# Shaping a minibinder against a colicin D C-terminal domain-containing protein

The target, a colicin D C-terminal domain-containing protein from Bacillota: MTYNDSSVDKAFSKHSGDFGSYPDGSSNSVNSFKNDLSSFIDNPDNIQKPGTWWGSEGTHIFNPNTNQWVFINSDGTFNTAFKLSIEQMKHLLETGVVK

The starting design, an 85-residue helical minibinder: HATVDDVNDVLEFLTEPQADPSITVSSLIPRFLEFVRRNGLRGIEGRIAARVVRIMERNAGSAERAIDAAGEYLAELRREIKAAQ

Co-folded model of the target and the binder:
């Protein structure tokens, strides 16, 4: 899995609080967020499933207890990450689809 | 002129409002337009944003349906952009 800077920066600014506490917008804080995402992705307690987000194929990595979710594009690049609603998580578990 | 990244930003926006069961189409439209403006999605401003608004208006009875229909249009647009690259 690879991170492109644009997708990581957008996910950090919008959603980093779903994955941790980061004191500022510095490169150190963004790198900490990337490390936390990588740990989440590599954590064997989290579920990995192939599926789609708005019809785009990729890989869902998620924790149904915390509702945290990461989507990886089919080319192996990071797309986005945030917390899903309970209803979205249930649908993901049942179908492999986030909208 | 719209990029895949611009379209994914809007699709992410549409994913997030589904967590609020009280959202209405009348509240969704100004939120969408403000999101596009605040995030500088210049490839979306204009014709694409107008099409999204029209789709939402046609589905005014259900925010869920409006979101789904707008997202389907944008997902197809994304496929078209990728195919032209």
């Amino acid at each position: 899995m690879t991170y492109n800077d644009s997708s990581v920066d957008k996910a950090f600014s919008k959603h980093s609080g779903d994955f941790g506490s980061y004191p500022d917008g510095s490169s150190n804080s963004v790198n900490s967020f990337k490390n936390d995402l990588s740990s989440f992705i590599d954590n064997p307690d989290n579920i990995q499933k192939p599926g789609t987000w708005w019809g785009s194929e990729g890989t869902h990595i998620f924790n149904p207890n915390t509702n945290q979710w990461v989507f990886i594009n089919s080319d192996g690049t990071f797309n986005t990450a945030f917390k899903l609603s309970i209803e979205q998580m249930k649908h993901l578990l049942e179908t492999g689809v986030v909208k | 002129h719209a990029t895949v990244d611009d379209v994914n930003d809007v699709l992410e926006f549409l994913t997030e409002p589904q967590a609020d069961p009280s959202i209405t189409v009348s509240s969704l439209i100004p939120r969408f337009l403000e999101f596009v403006r605040r995030n500088g999605l210049r490839g979306i401003e204009g014709r694409i944003a107008a099409r999204v608004v029209r789709i939402m208006e046609r589905n005014a009875g259900s925010a869920e349906r409006a979101i789904d229909a707008a997202g389907e249009y944008l997902a197809e647009l994304r496929r078209e952009i990728k195919a032209a690259q």

The site on the target includes an aromatic patch (W53, W54 and F82), the lysines K10, K14 and K99, and the polar residues H15, T80 and Q88. The binder meets it mainly with helices 1 and 4. All structures and binding effects here are model predictions, and experiments might show otherwise.

Each variant is built on the best design so far, called the reference, and compared with it. Mutations always refer to binder residues.

## Helix 1 and the aromatic patch

What does E12D do to a glutamate that forms a salt bridge with target K14, hydrogen-bonds to H15 and T80, and rests against H15, W53 and F82? It is predicted to impair binding. Aspartate keeps the polar links but loses F82, and binder F35 settles against target K14. The shorter side chain probably covers the aromatic surface less well.

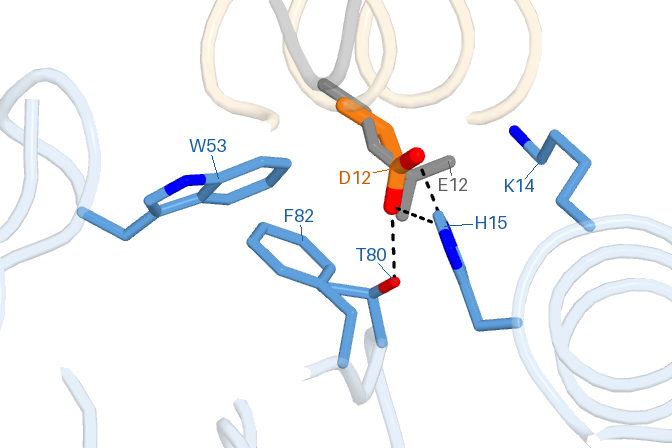
E12D beside target K14, H15, W53, T80 and F82, with the old side chain gray, the new one orange and target residues blue. The close-ups each come from a single predicted structure, whose polar contacts are dashed; the text counts only contacts that most of the models share.

Can L11M stand in for a leucine that lies against target W53 and W54 and makes a backbone hydrogen bond to W54? Predicted binding suffers. Methionine keeps the same contacts, so they don't explain the loss, though branched, less flexible leucine may fit the rings better.

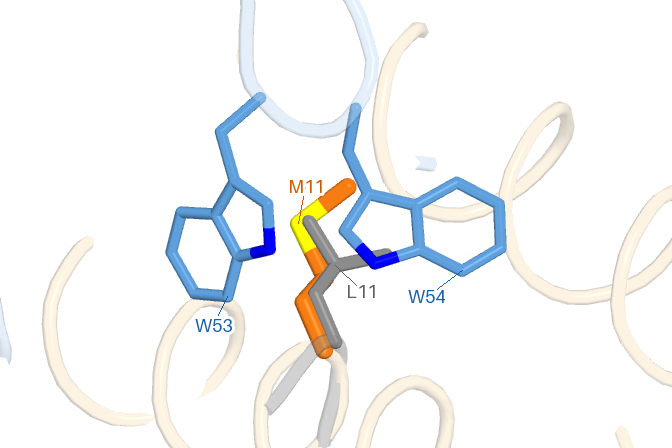
L11M with target W53 and W54.

How does E16D affect a residue that hydrogen-bonds to target H15 and leans on F82? The prediction is essentially unchanged. Aspartate only grazes both partners, while binder P17 comes up against target F82 and L84, which may compensate. The reference stays as it is.

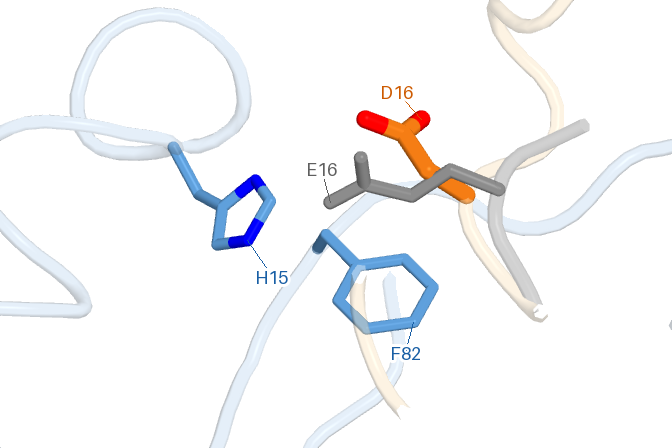
E16D with target H15 and F82.

What if E12K reverses the charge of the glutamate linked to target K14, H15 and T80? This is predicted to impair binding severely, and the binder can no longer be placed reliably. Lysine likely repels K14 and cannot accept the hydrogen bonds that a carboxylate can.

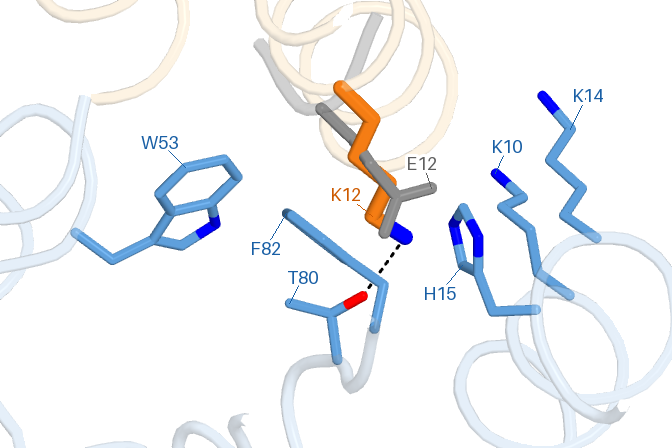
E12K amid target K10, K14, H15, W53, T80 and F82.

## Helices 2, 3 and 4

Does A49G matter, at a helix 3 alanine with no lasting target contact? Modelled binding hardly moves, and the mutation is not kept. Glycine makes no contact either.

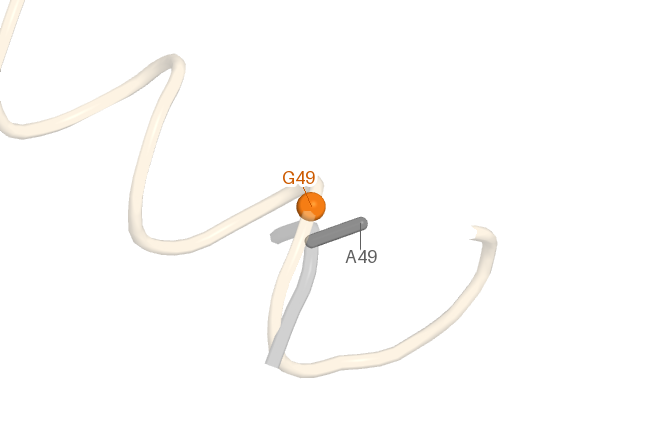
A49G, with no target residue near enough to draw.

What happens when G71E adds a side chain where helix 4 just brushes target W54? Predicted binding falls sharply, leaving no trustworthy arrangement of the complex. Glycine probably lets the helix approach the tryptophan, whereas glutamate would crowd it with bulk and charge.

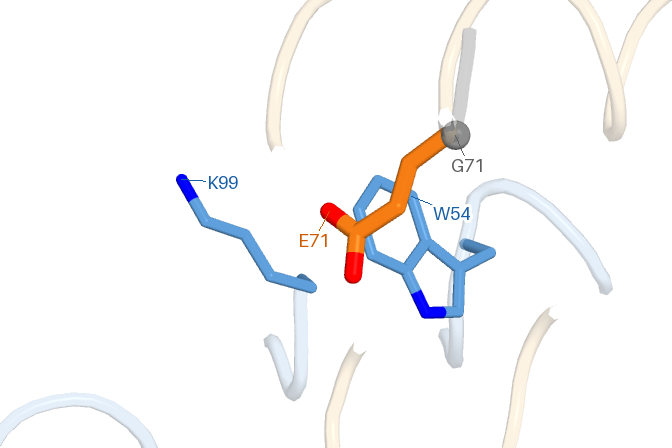
G71E laid onto the earlier design's pose, with target W54 and K99.

And F35H, at a helix 2 phenylalanine that only skims target K14? It is predicted to improve binding and becomes the reference. Histidine touches K14 just as lightly, so the contacts offer no explanation. A more polar ring may simply suit this charged edge.

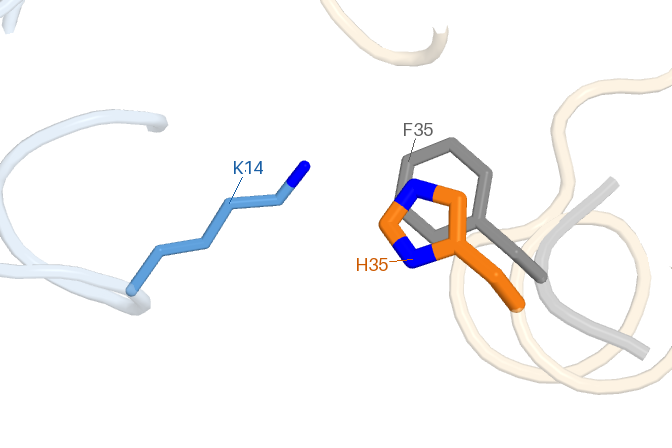
F35H with target K14.

## Helix 1 and its surroundings

How do D5S, L11F, T15E and I67M work together? Binder D5 lightly touches target S6, S7 and K10, L11 rests on both tryptophans, and I67 grazes W54. Binder T15 hydrogen-bonds to target W53 and W54, contacts F82, and bonds to Q88 through its backbone.

The set is predicted to impair binding greatly, with no dependable placement of the binder. Larger residues at 11 and 15 could disrupt the fit around the tryptophans, but no single mutation can be blamed.

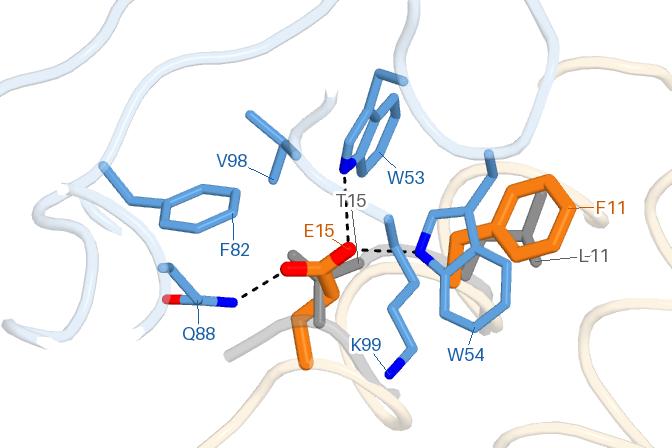
T15E and L11F with target W53, W54, F82, Q88, V98 and K99.

What about L11S, E12Y, P17N and H35W? In the reference, L11 covers the target's tryptophans, and E12 bonds to target H15 and T80 while lying against W53, T80 and F82. Binder P17 meets target S85, and H35 skims K14.

Modelled binding is far weaker, and the complex has no clear geometry. Losing both leucine's nonpolar surface and glutamate's carboxylate is a plausible cause, though the effects cannot be separated.

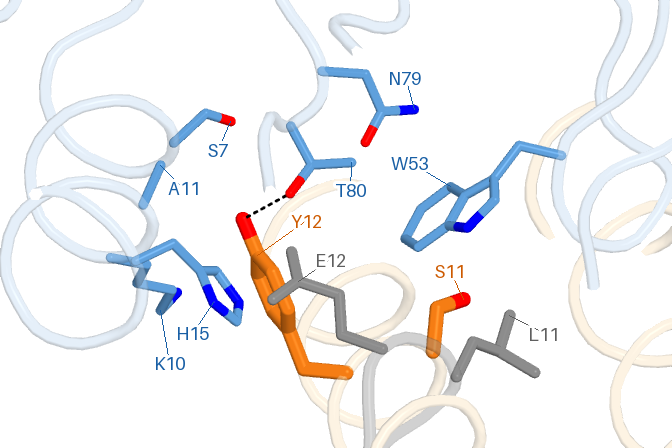
E12Y and L11S with target S7, K10, A11, H15, W53, N79 and T80.

Where do E16I, Q18G, G40R and A50S lead? Only E16 has steady contacts in this reference, with target H15 and F82. Q18 in helix 1, G40 in a loop and A50 in helix 3 have none.

Together they are predicted to improve binding, and all four enter the reference. I16 gives up target H15 but stays against F82, G18 brushes S85, and R40 and S50 remain out of contact. A hydrophobic side chain may suit F82, but the gain belongs to the group.

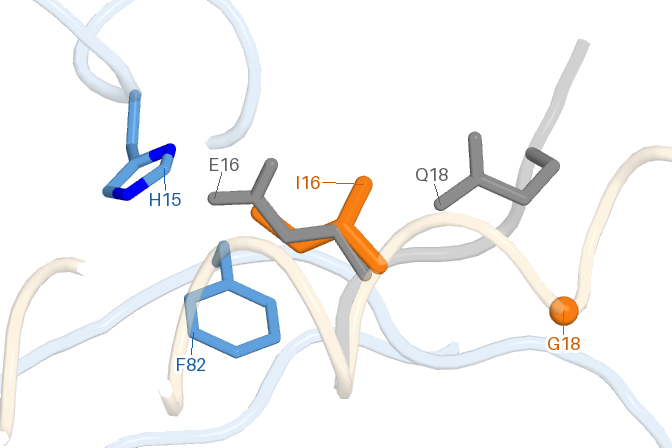
E16I and Q18G with target H15 and F82.

Can T15I replace the threonine that hydrogen-bonds to both target tryptophans? The model predicts a large loss of binding. Isoleucine touches target W53, F82 and Q88 and keeps the backbone bond to Q88, but the bonds to the tryptophans vanish. Binder L11, I16 and A75 also lose contact with target W53, F82 and W54, respectively. Threonine's small size and hydroxyl group seem to seat this whole region.

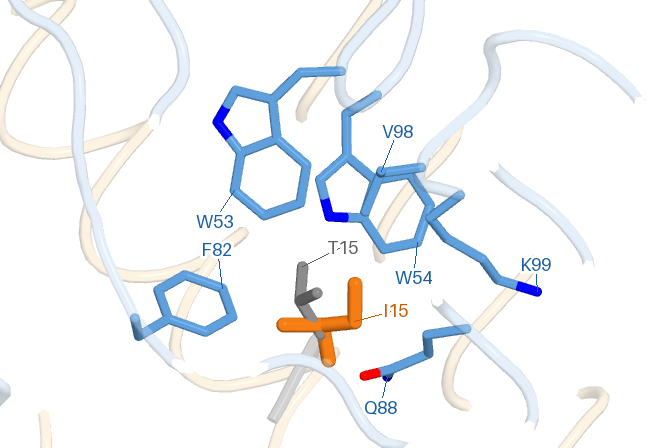
T15I with target W53, W54, F82, Q88, V98 and K99.

## The rim and beyond

Does A49S, which adds a hydroxyl to the helix 3 alanine away from the target, make a difference? Predicted binding stays level, and the reference keeps alanine. Serine also finds no partner on the target.

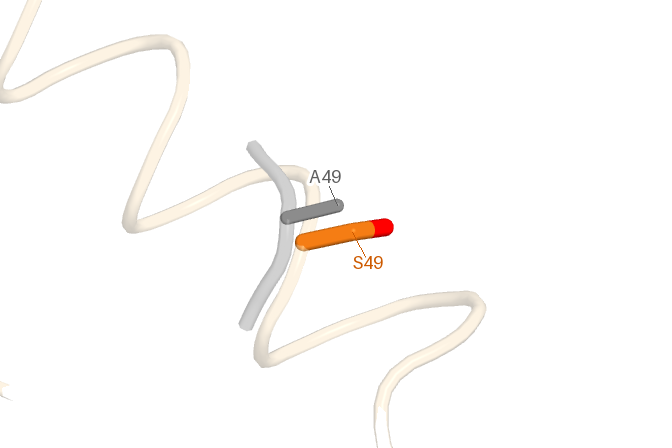
A49S, with no target residue within drawing range.

What comes of E72Q, removing a helix 4 charge that grazes target W54? No real change in binding is predicted, so it is set aside. Glutamine makes the same faint contact, suggesting that the charge matters little.

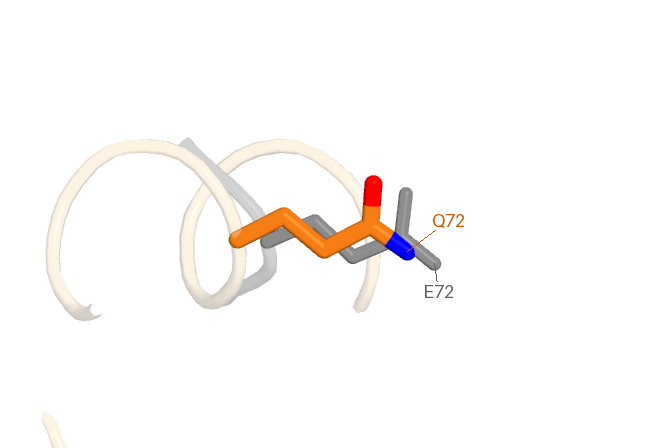
E72Q, with no target residue close enough to show.

How does P17K fare, now that this helix 1 proline has no steady target contact? The mutation is predicted to improve binding and is carried forward. Lysine makes no lasting contact itself, but binder D9 gains contact with target K10, and binder T15 with target K99. Replacing proline may free the backbone to settle more closely.

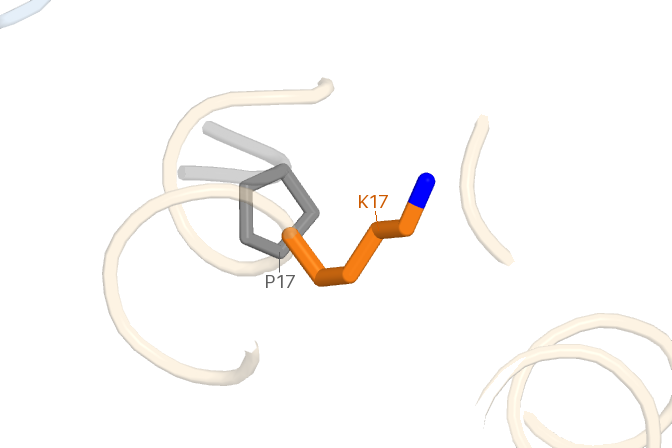
P17K, with no target residue near enough to appear.

## The faces around target W54

What follows from D9N, L11W, E12Q and L14G? Binder D9 forms salt bridges with target K10 and K14, and L14 skims W54. L11 sits on the tryptophans, while E12 bonds to target H15 and T80 and touches W53 and F82.

The combination is predicted to impair binding badly, and no convincing complex emerges. It removes negative charge near the lysines, adds bulk at 11 and puts a flexible glycine in the helix, any of which could contribute.

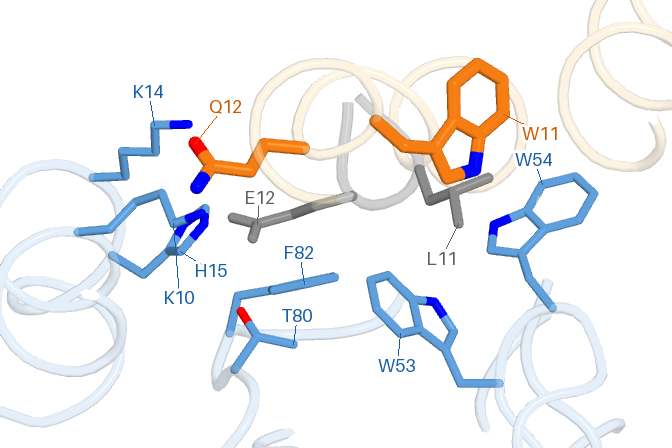
E12Q and L11W laid onto the earlier design's pose, with target K10, K14, H15, W53, W54, T80 and F82.

What if E12D comes with I67Y, G71A and A75Y? E12 holds its contacts with target H15, T80, W53 and F82, while binder I67 and A75 press against target W54 and G71 brushes it. Expected binding drops steeply, and the binder's position becomes uncertain. E12D alone was already unfavorable in the starting design, and the larger helix 4 residues may also crowd W54.

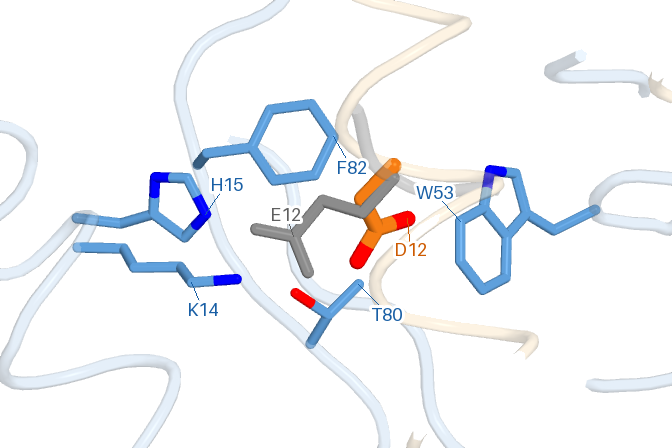
E12D laid onto the earlier design's pose, with target K14, H15, W53, T80 and F82.

What does E72W do in place of the glutamate that grazes target W54? Binding comes out about the same in the model, and the reference stands. The new ring lies against target W54 and G55, but the contacts of binder D9 with target K10 and binder T15 with target K99 loosen. These changes may cancel out.

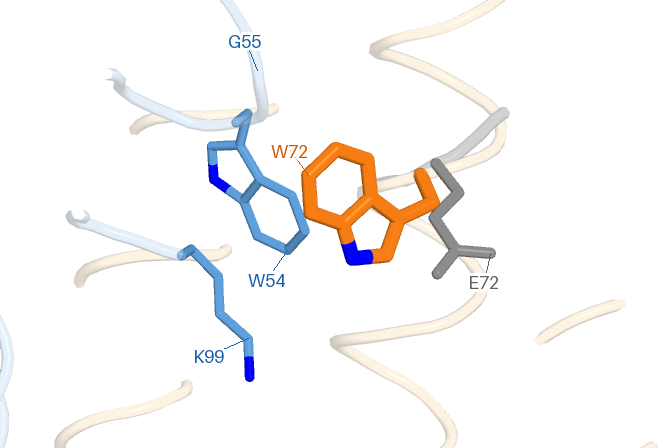
E72W with target W54, G55 and K99.

How does R78N affect an arginine that hydrogen-bonds to the backbone of target W53 and W54? It leaves predicted binding much as it was and is not adopted. The shorter asparagine has no steady target contact, so those bonds apparently add little.

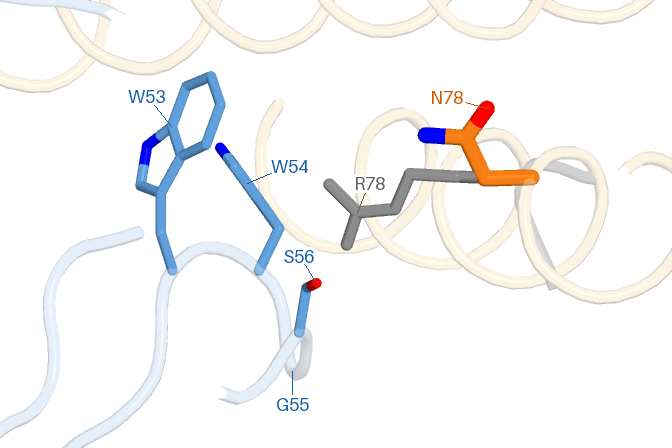
R78N with target W53, W54, G55 and S56.

## What this target wants

The best design carries E16I, P17K, Q18G, F35H, G40R and A50S: HATVDDVNDVLEFLTIKGADPSITVSSLIPRFLEHVRRNRLRGIEGRIASRVVRIMERNAGSAERAIDAAGEYLAELRREIKAAQ

It is predicted to bind far better than the starting design, and its interface is modelled with confidence.

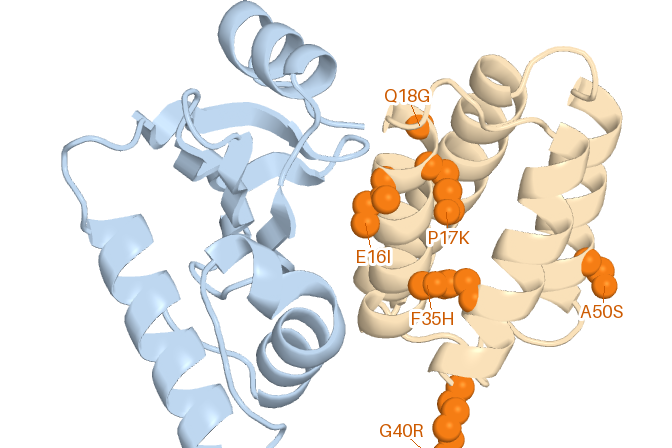
The final complex, with the target pale blue, the binder pale orange and side chains that differ from the start as orange spheres.

The predictions favor an interface carried by binder positions 11, 12 and 15. They prefer leucine at 11 against target W53 and W54, and glutamate at 12 to bond with H15 and T80 while reaching F82. At 15 they prefer threonine, whose hydrogen bonds to the tryptophans isoleucine cannot supply.

Around this core, the best design pairs binder D9 with target K10 and K14, binder D68 with target K99, and binder I16 with target F82, though the value of each is not isolated. On helix 4, the predictions favor leaving room for target W54, with glycine at 71 beside I67 and A75. They also favor histidine over phenylalanine at 35 and lysine over proline at 17. Positions 49, 72 and 78 tolerate the substitutions tried.

The changes to avoid, by these predictions, are a shorter or positive side chain at 12, methionine at 11, loss of the hydroxyl at 15, and a bulky, charged residue at 71.